# A Helical Minibinder Against a Bacterial Winged Helix Protein

## The starting design

The starting design is a 94-residue minibinder that lays two helices against its target, a bacterial winged helix DNA-binding domain-containing protein.

Target: MPDLNKIIHQPARLKIMAMLNAMPIDADVDFVYLRDELKMTDGNLGSHLTKLEDANYLKQKKTFVGKKPRTYIRLTSKGRSHFETHVTLLKEILG

Starting binder: SEEELKEVDEELKLVKKERKELEEKFKDVSRKFKERFLERLEKKLKKGEGVDEEKVERRAELFEQHVRFFKEDLKELEELRKRLERLRKKLKKS

The predicted pose of the binder on its target:
Amino acid sequence: MPDLNKIIHQPARLKIMAMLNAMPIDADVDFVYLRDELKMTDGNLGSHLTKLEDANYLKQKKTFVGKKPRTYIRLTSKGRSHFETHVTLLKEILG
Amino acid sequence: SEEELKEVDEELKLVKKERKELEEKFKDVSRKFKERFLERLEKKLKKGEGVDEEKVERRAELFEQHVRFFKEDLKELEELRKRLERLRKKLKKS
Repeated sequence: MPDLNKIIHQPARLKIMAMLNAMPIDADVDFVYLRDELKMTDGNLGSHLTKLEDANYLKQKKTFVGKKPRTYIRLTSKGRSHFETHVTLLKEILG
Repeated sequence: SEEELKEVDEELKLVKKERKELEEKFKDVSRKFKERFLERLEKKLKKGEGVDEEKVERRAELFEQHVRFFKEDLKELEELRKRLERLRKKLKKS
């Protein structure tokens, strides 16, 4: 019997995972886009992304567009599977 | 510096926002659990209808996990708030 996922259950991280899960498989999502949609600061979003990446639920790719650094985020298959399991358990709580 | 103090003030605002969202989510999930599961279960018991005891126990266990995670998240946010307040005090003294 699976348990709720402590890392994903936190509201900010749940929102991040939900937004990434809604994207096409293997889509790279721009950090600034996520930050603005979730109304977070760089530090706030970065901290949550680090916790999710440490769990191997997503990967961050740092690159450059011109001279400006850009960070892209992609959900892993593990992250997608764990998010979908977590959502199923949340629905089970509610009956 | 003034930039650092501004950054700390912004982070404190976000910690307050995250706490509010955490509390709102907790209230919403708890209300739905009460309405959709406990009240429905109570009505079945009053009518003498059978219940699946294993499903009832499982849902209660998942809800307990939800409550525990909420308490842990609140604790983490409060610890972060305290660290930011200490940093804010240091920056004001310099």

Binder helix 1 runs from target T41 and N44 past P11 to I93 and L94. Helix 2 covers the target's N-terminal loop, from M1 to Q10, and its helical residues L89, E92 and I93. All structures and outcomes here are computed rather than measured, with each effect drawn from a comparison of predicted interfaces. Every edit is made in the binder and judged against the current lead, initially the starting design.

## Contacts with the target's two termini

The first design carries R59S, replacing a helix 2 arginine that grazes target E92 and G95. The variant is predicted to behave as a weaker binder. Serine makes no lasting contact, and binder E72 takes over the salt bridge to target K6 from E76. Arginine's reach and charge may be useful near the acidic E92.

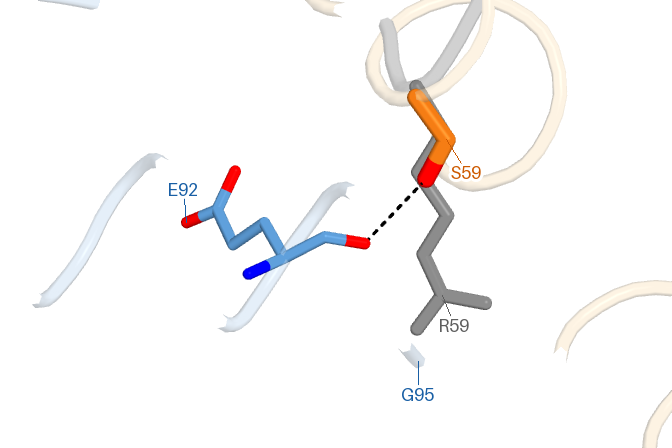
R59S beside target E92 and G95, with the old side chain gray, the new one orange and target residues blue. Here and below, any dashes link polar atoms that lie close in one sampled model; only those that persist from model to model count as bonds in the text.

F69N replaces a helix 2 ring lying against target L4, K6 and H9. This variant is expected to associate far less readily than the current lead. The model cannot place it reliably, plausibly because a small polar amide cannot cover the loop as the ring does.

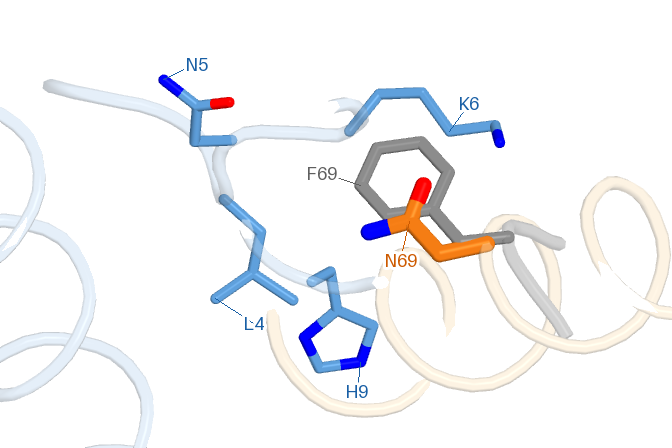
F69N, laid onto the earlier design's pose, with target L4, N5, K6 and H9.

R36Y changes a helix 1 arginine resting on target L94. The calculation suggests essentially unchanged binding. Tyrosine only brushes L94, so close contact here seems dispensable.

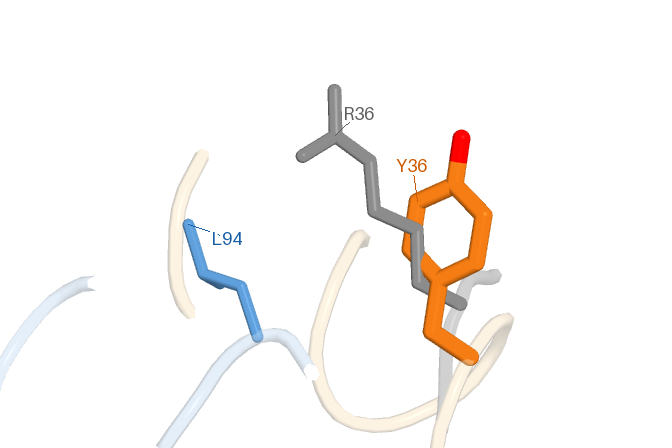
R36Y beside target L94.

L62Y enlarges a helix 2 leucine seated against target L89, E92 and I93. The modelled complex seems more loosely bound. Tyrosine keeps those partners, adds target M1 and L4, and hydrogen-bonds to the backbone of target P2, while binder R58 loses its own bond there. Despite its extra contacts, the ring may fit less comfortably than leucine.

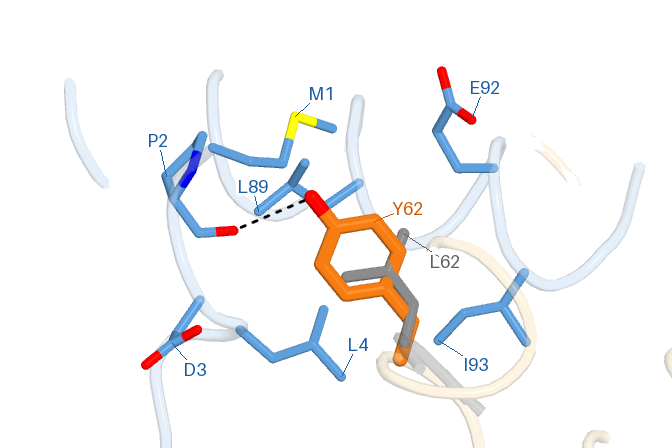
L62Y among target M1, P2, L4, L89, E92 and I93.

K32Y replaces a helix 1 lysine that leans on target L94. What follows for predicted binding is impairment. Tyrosine still meets L94, and the contacts offer no clear explanation.

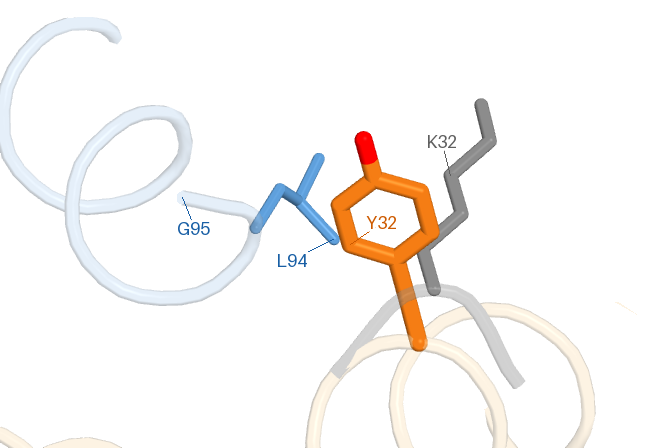
K32Y near target L94 and G95.

E76D shortens a helix 2 glutamate that forms a salt bridge with target K6. The variant is predicted to bind about as tightly as the current lead. Aspartate scarcely reaches K6, but binder D73 also pairs with that lysine and may suffice.

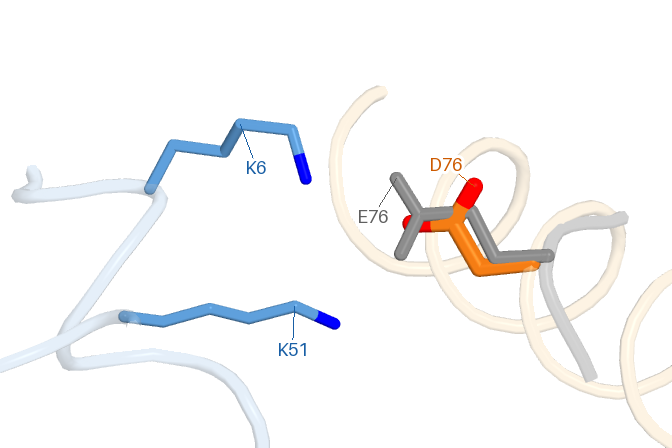
E76D with target K6 and K51.

## Around target T41, H9 and P11

E11K reverses the charge of a helix 1 glutamate hydrogen-bonded to target T41. In the model, it behaves as a severely compromised binder. No reliable binding arrangement emerges. Lysine cannot accept a hydrogen bond as a carboxylate does, which may remove an anchor.

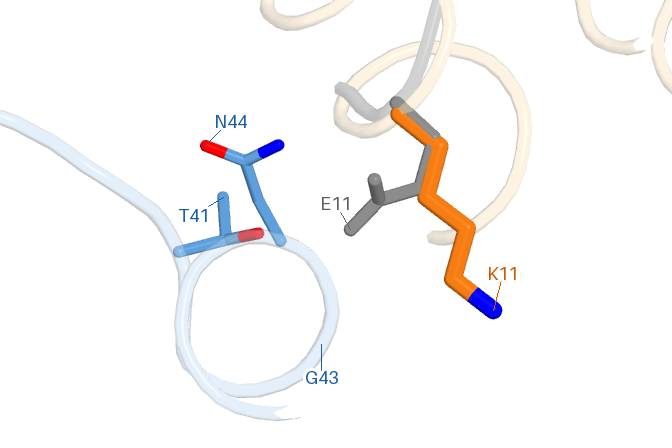
E11K, laid onto the earlier design's pose, near target T41, G43 and N44.

F70T replaces a helix 2 phenylalanine with no persistent target contact. The variant is expected to associate more readily and becomes the current lead. Threonine lightly touches target H9, while binder E18 loses a hydrogen bond to target H48. A smaller side chain may let the helix settle against the loop, though the contacts hardly establish this.

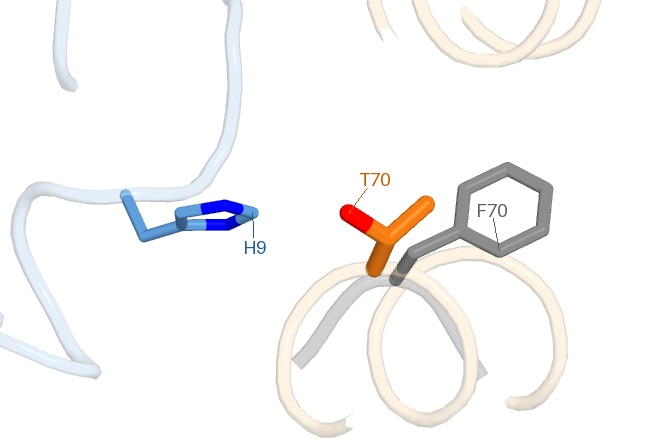
F70T beside target H9.

E11D/H66F changes both the glutamate bonded to target T41 and a helix 2 histidine that touches and hydrogen-bonds to target H9. The calculation suggests better binding, and both edits are carried forward. D11 keeps the bond to T41, F66 lies against target H9 and L90, and binder T70 now hydrogen-bonds to H9, although binder R36 leaves target L94. Nonpolar packing with a replacement polar partner for H9 could explain the gain, but neither edit can be credited alone.

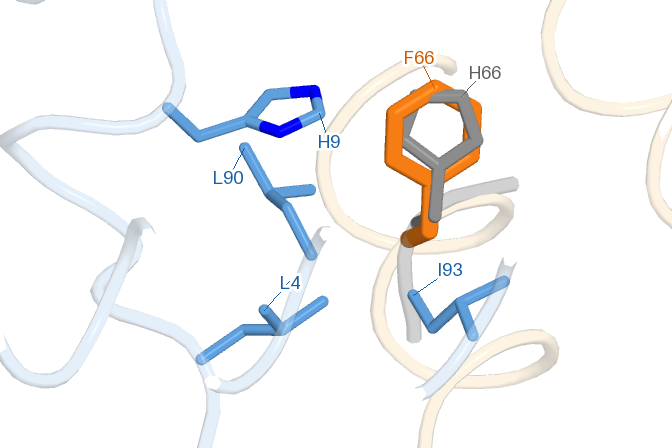
H66F among target L4, H9, L90 and I93.

K25Y replaces a helix 1 lysine that, in the current lead, only skims target H9, L14 and L90. The modelled complex seems more tightly bound, so the edit is kept. Tyrosine rests on target P11, and binder F66 also reaches target L4. Aromatic rings pair well with proline, a likely source of the improvement.

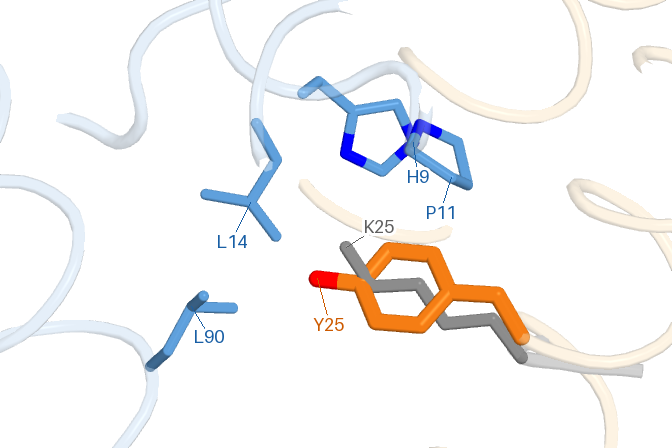
K25Y with target H9, P11, L14 and L90.

## The faces and flanks of both helices

L14G removes a helix 1 side chain lying against target T41 and N44. The predicted result is no net effect on binding. Glycine retains only a faint contact with N44, while binder E18 loses its hydrogen bond to N44 and comes against target H48. The leucine apparently contributes little to this polar patch.

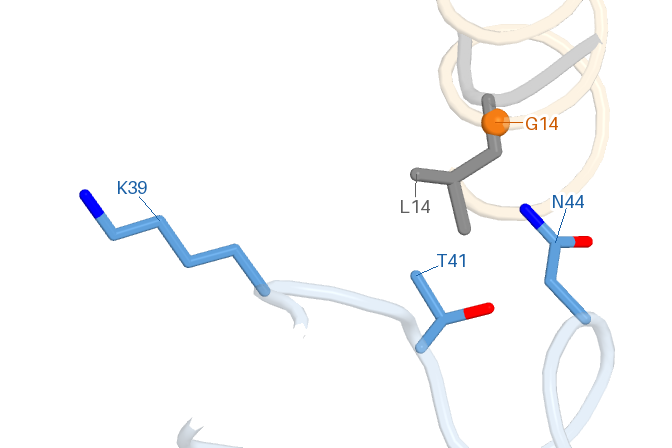
L14G near target K39, T41 and N44.

E21H/L62F alters a helix 1 glutamate salt-bridged to target K15, together with the leucine against target L89, E92 and I93. The variant is predicted to bind far less tightly than the current lead. H21 has no stable partner, and F62 keeps L89 and I93 but loses E92. The broken salt bridge and the bulkier ring, reminiscent of L62Y, may both contribute, but their effects cannot be separated.

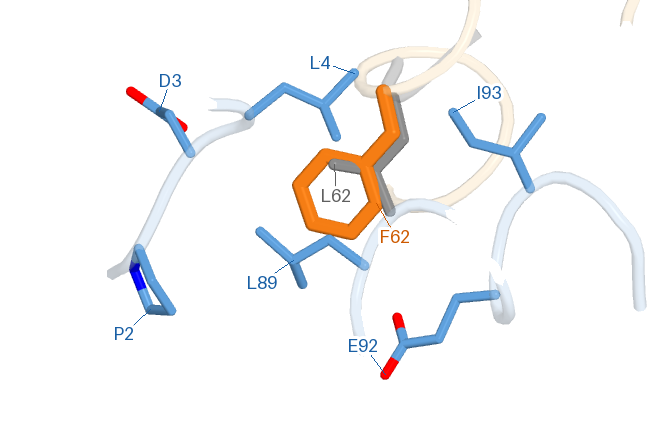
L62F among target P2, L4, L89, E92 and I93.

E78A trims a helix 2 glutamate that makes no sustained target contact. In the model, it behaves as a binder equivalent to the current lead. Alanine likewise finds no partner, consistent with a position outside the interface.

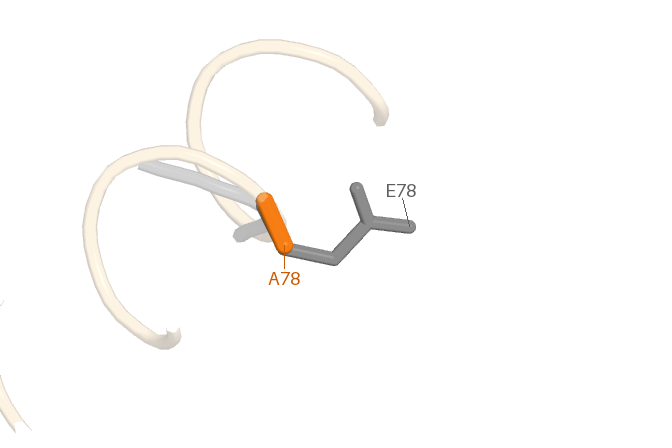
E78A, with no target residue close enough to be drawn.

E72Y replaces a helix 2 glutamate lying against target K6. The variant is expected to associate about as readily as the current lead. Tyrosine maintains the contact, while binder E76 switches its salt bridge from target K6 to target K51. Either side chain seems able to flank the lysine.

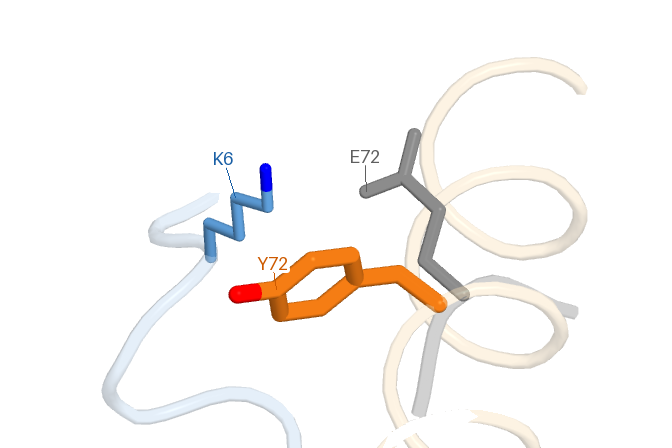
E72Y beside target K6.

K17D reverses the charge of a helix 1 lysine hydrogen-bonded to the backbone of target K39. The calculation suggests much the same binding. Aspartate makes no lasting contact, so that bond may be minor, or offset by new contacts from binder E21 to target P11 and binder D73 to target Q10.

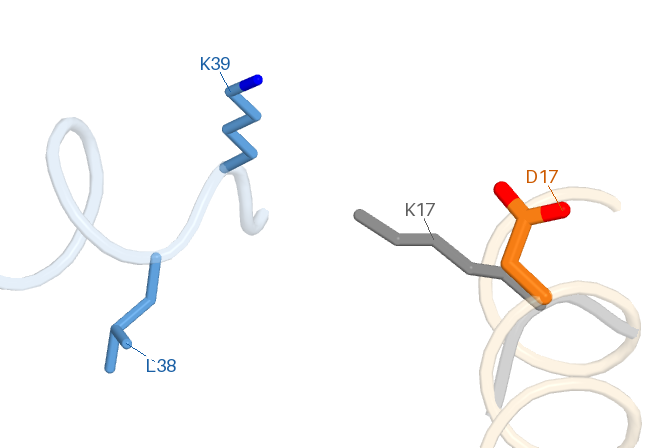
K17D near target L38 and K39.

F69E puts an acid in place of the ring spanning target L4, N5, K6 and H9. The modelled complex seems much more loosely bound. Glutamate retains only K6 and H9, and binder E72 and E76 both lose their hold on K6. As with F69N, the likely cause is the loss of a broad nonpolar surface, for which a charge complementary to K6 does not compensate.

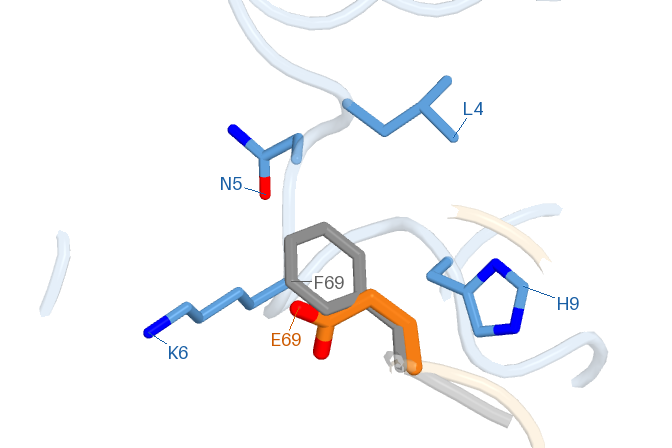
F69E with target L4, N5, K6 and H9.

E10A/L80F changes a helix 1 glutamate that grazes target T41 and a helix 2 leucine without a regular target partner. Predicted binding shows no net change. A10 still just brushes T41 and F80 remains unengaged, suggesting that both positions are peripheral.

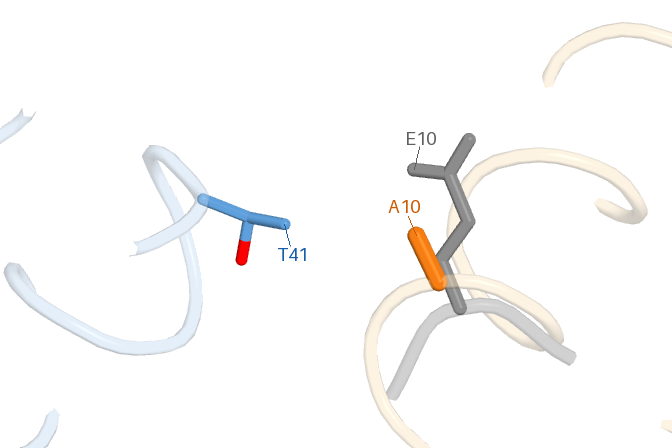
E10A near target T41.

R58Q replaces a helix 2 arginine that touches target M1 and hydrogen-bonds to the backbone of target P2. The variant is predicted to bind about as tightly as the current lead. Glutamine keeps M1 but not the hydrogen bond, and binder L62 now also meets M1, perhaps making up the difference.

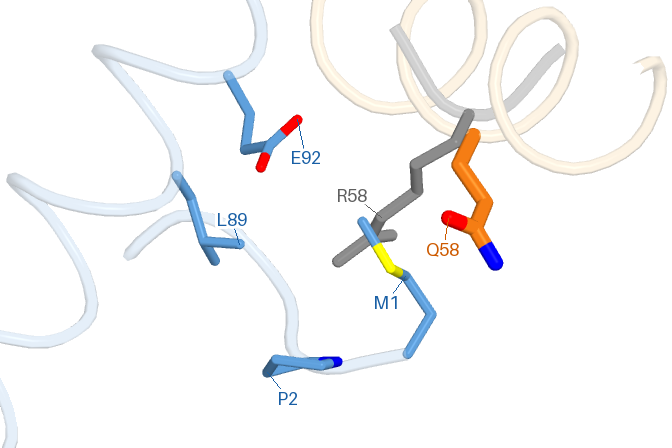
R58Q with target M1, P2, L89 and E92.

Y25T shrinks the helix 1 tyrosine resting on target P11. In the model, it behaves as a weaker binder. Threonine makes no persistent contact, and binder R59 no longer lies against target E92. Together with K25Y, this suggests that the ring's reach to the proline matters.

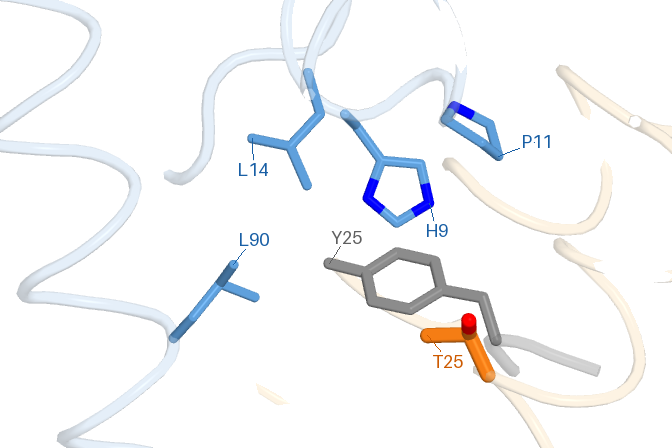
Y25T with target H9, P11, L14 and L90.

## What the target asks of a binder

The best design overall is E11D/K25Y/H66F/F70T. Its interface is modelled with confidence, and its predicted binding is far better than that of the starting design.

Final binder: SEEELKEVDEDLKLVKKERKELEEYFKDVSRKFKERFLERLEKKLKKGEGVDEEKVERRAELFEQFVRFTKEDLKELEELRKRLERLRKKLKKS

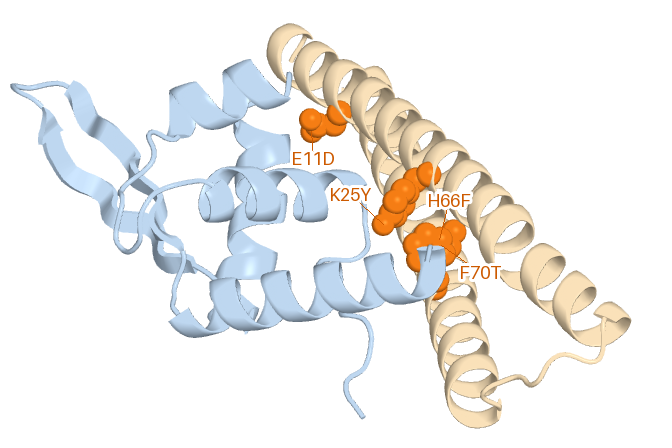
The final complex, with the target pale blue, the binder pale orange and side chains that differ from the start as orange spheres.

The predictions favor aromatic cover for the target's N-terminal region, with binder F69 across target L4 to H9 and binder Y25 on target P11. Beside them, they favor a small polar residue at binder position 70 to meet target H9. They also favor F66, against target L4, H9 and L90, although it was tested only alongside E11D. Binder position 11 appears to need an acid near target T41, even though that contact is not among the final model's steady ones.

At the target's C-terminal end, the predictions favor keeping binder L62, R59 and K32. Binder E21, paired with target K15, is prudently retained, although it was never changed alone. Binder positions 10, 14, 17, 36, 58, 72, 76, 78 and 80 tolerate the edits tried, without predicted gain.

The changes to avoid in the binder are polar or acidic replacements for F69, lysine at position 11, short polar side chains at 25 or 59, and tyrosine at 32 or 62. Additional contacts do not by themselves improve predicted binding to this target.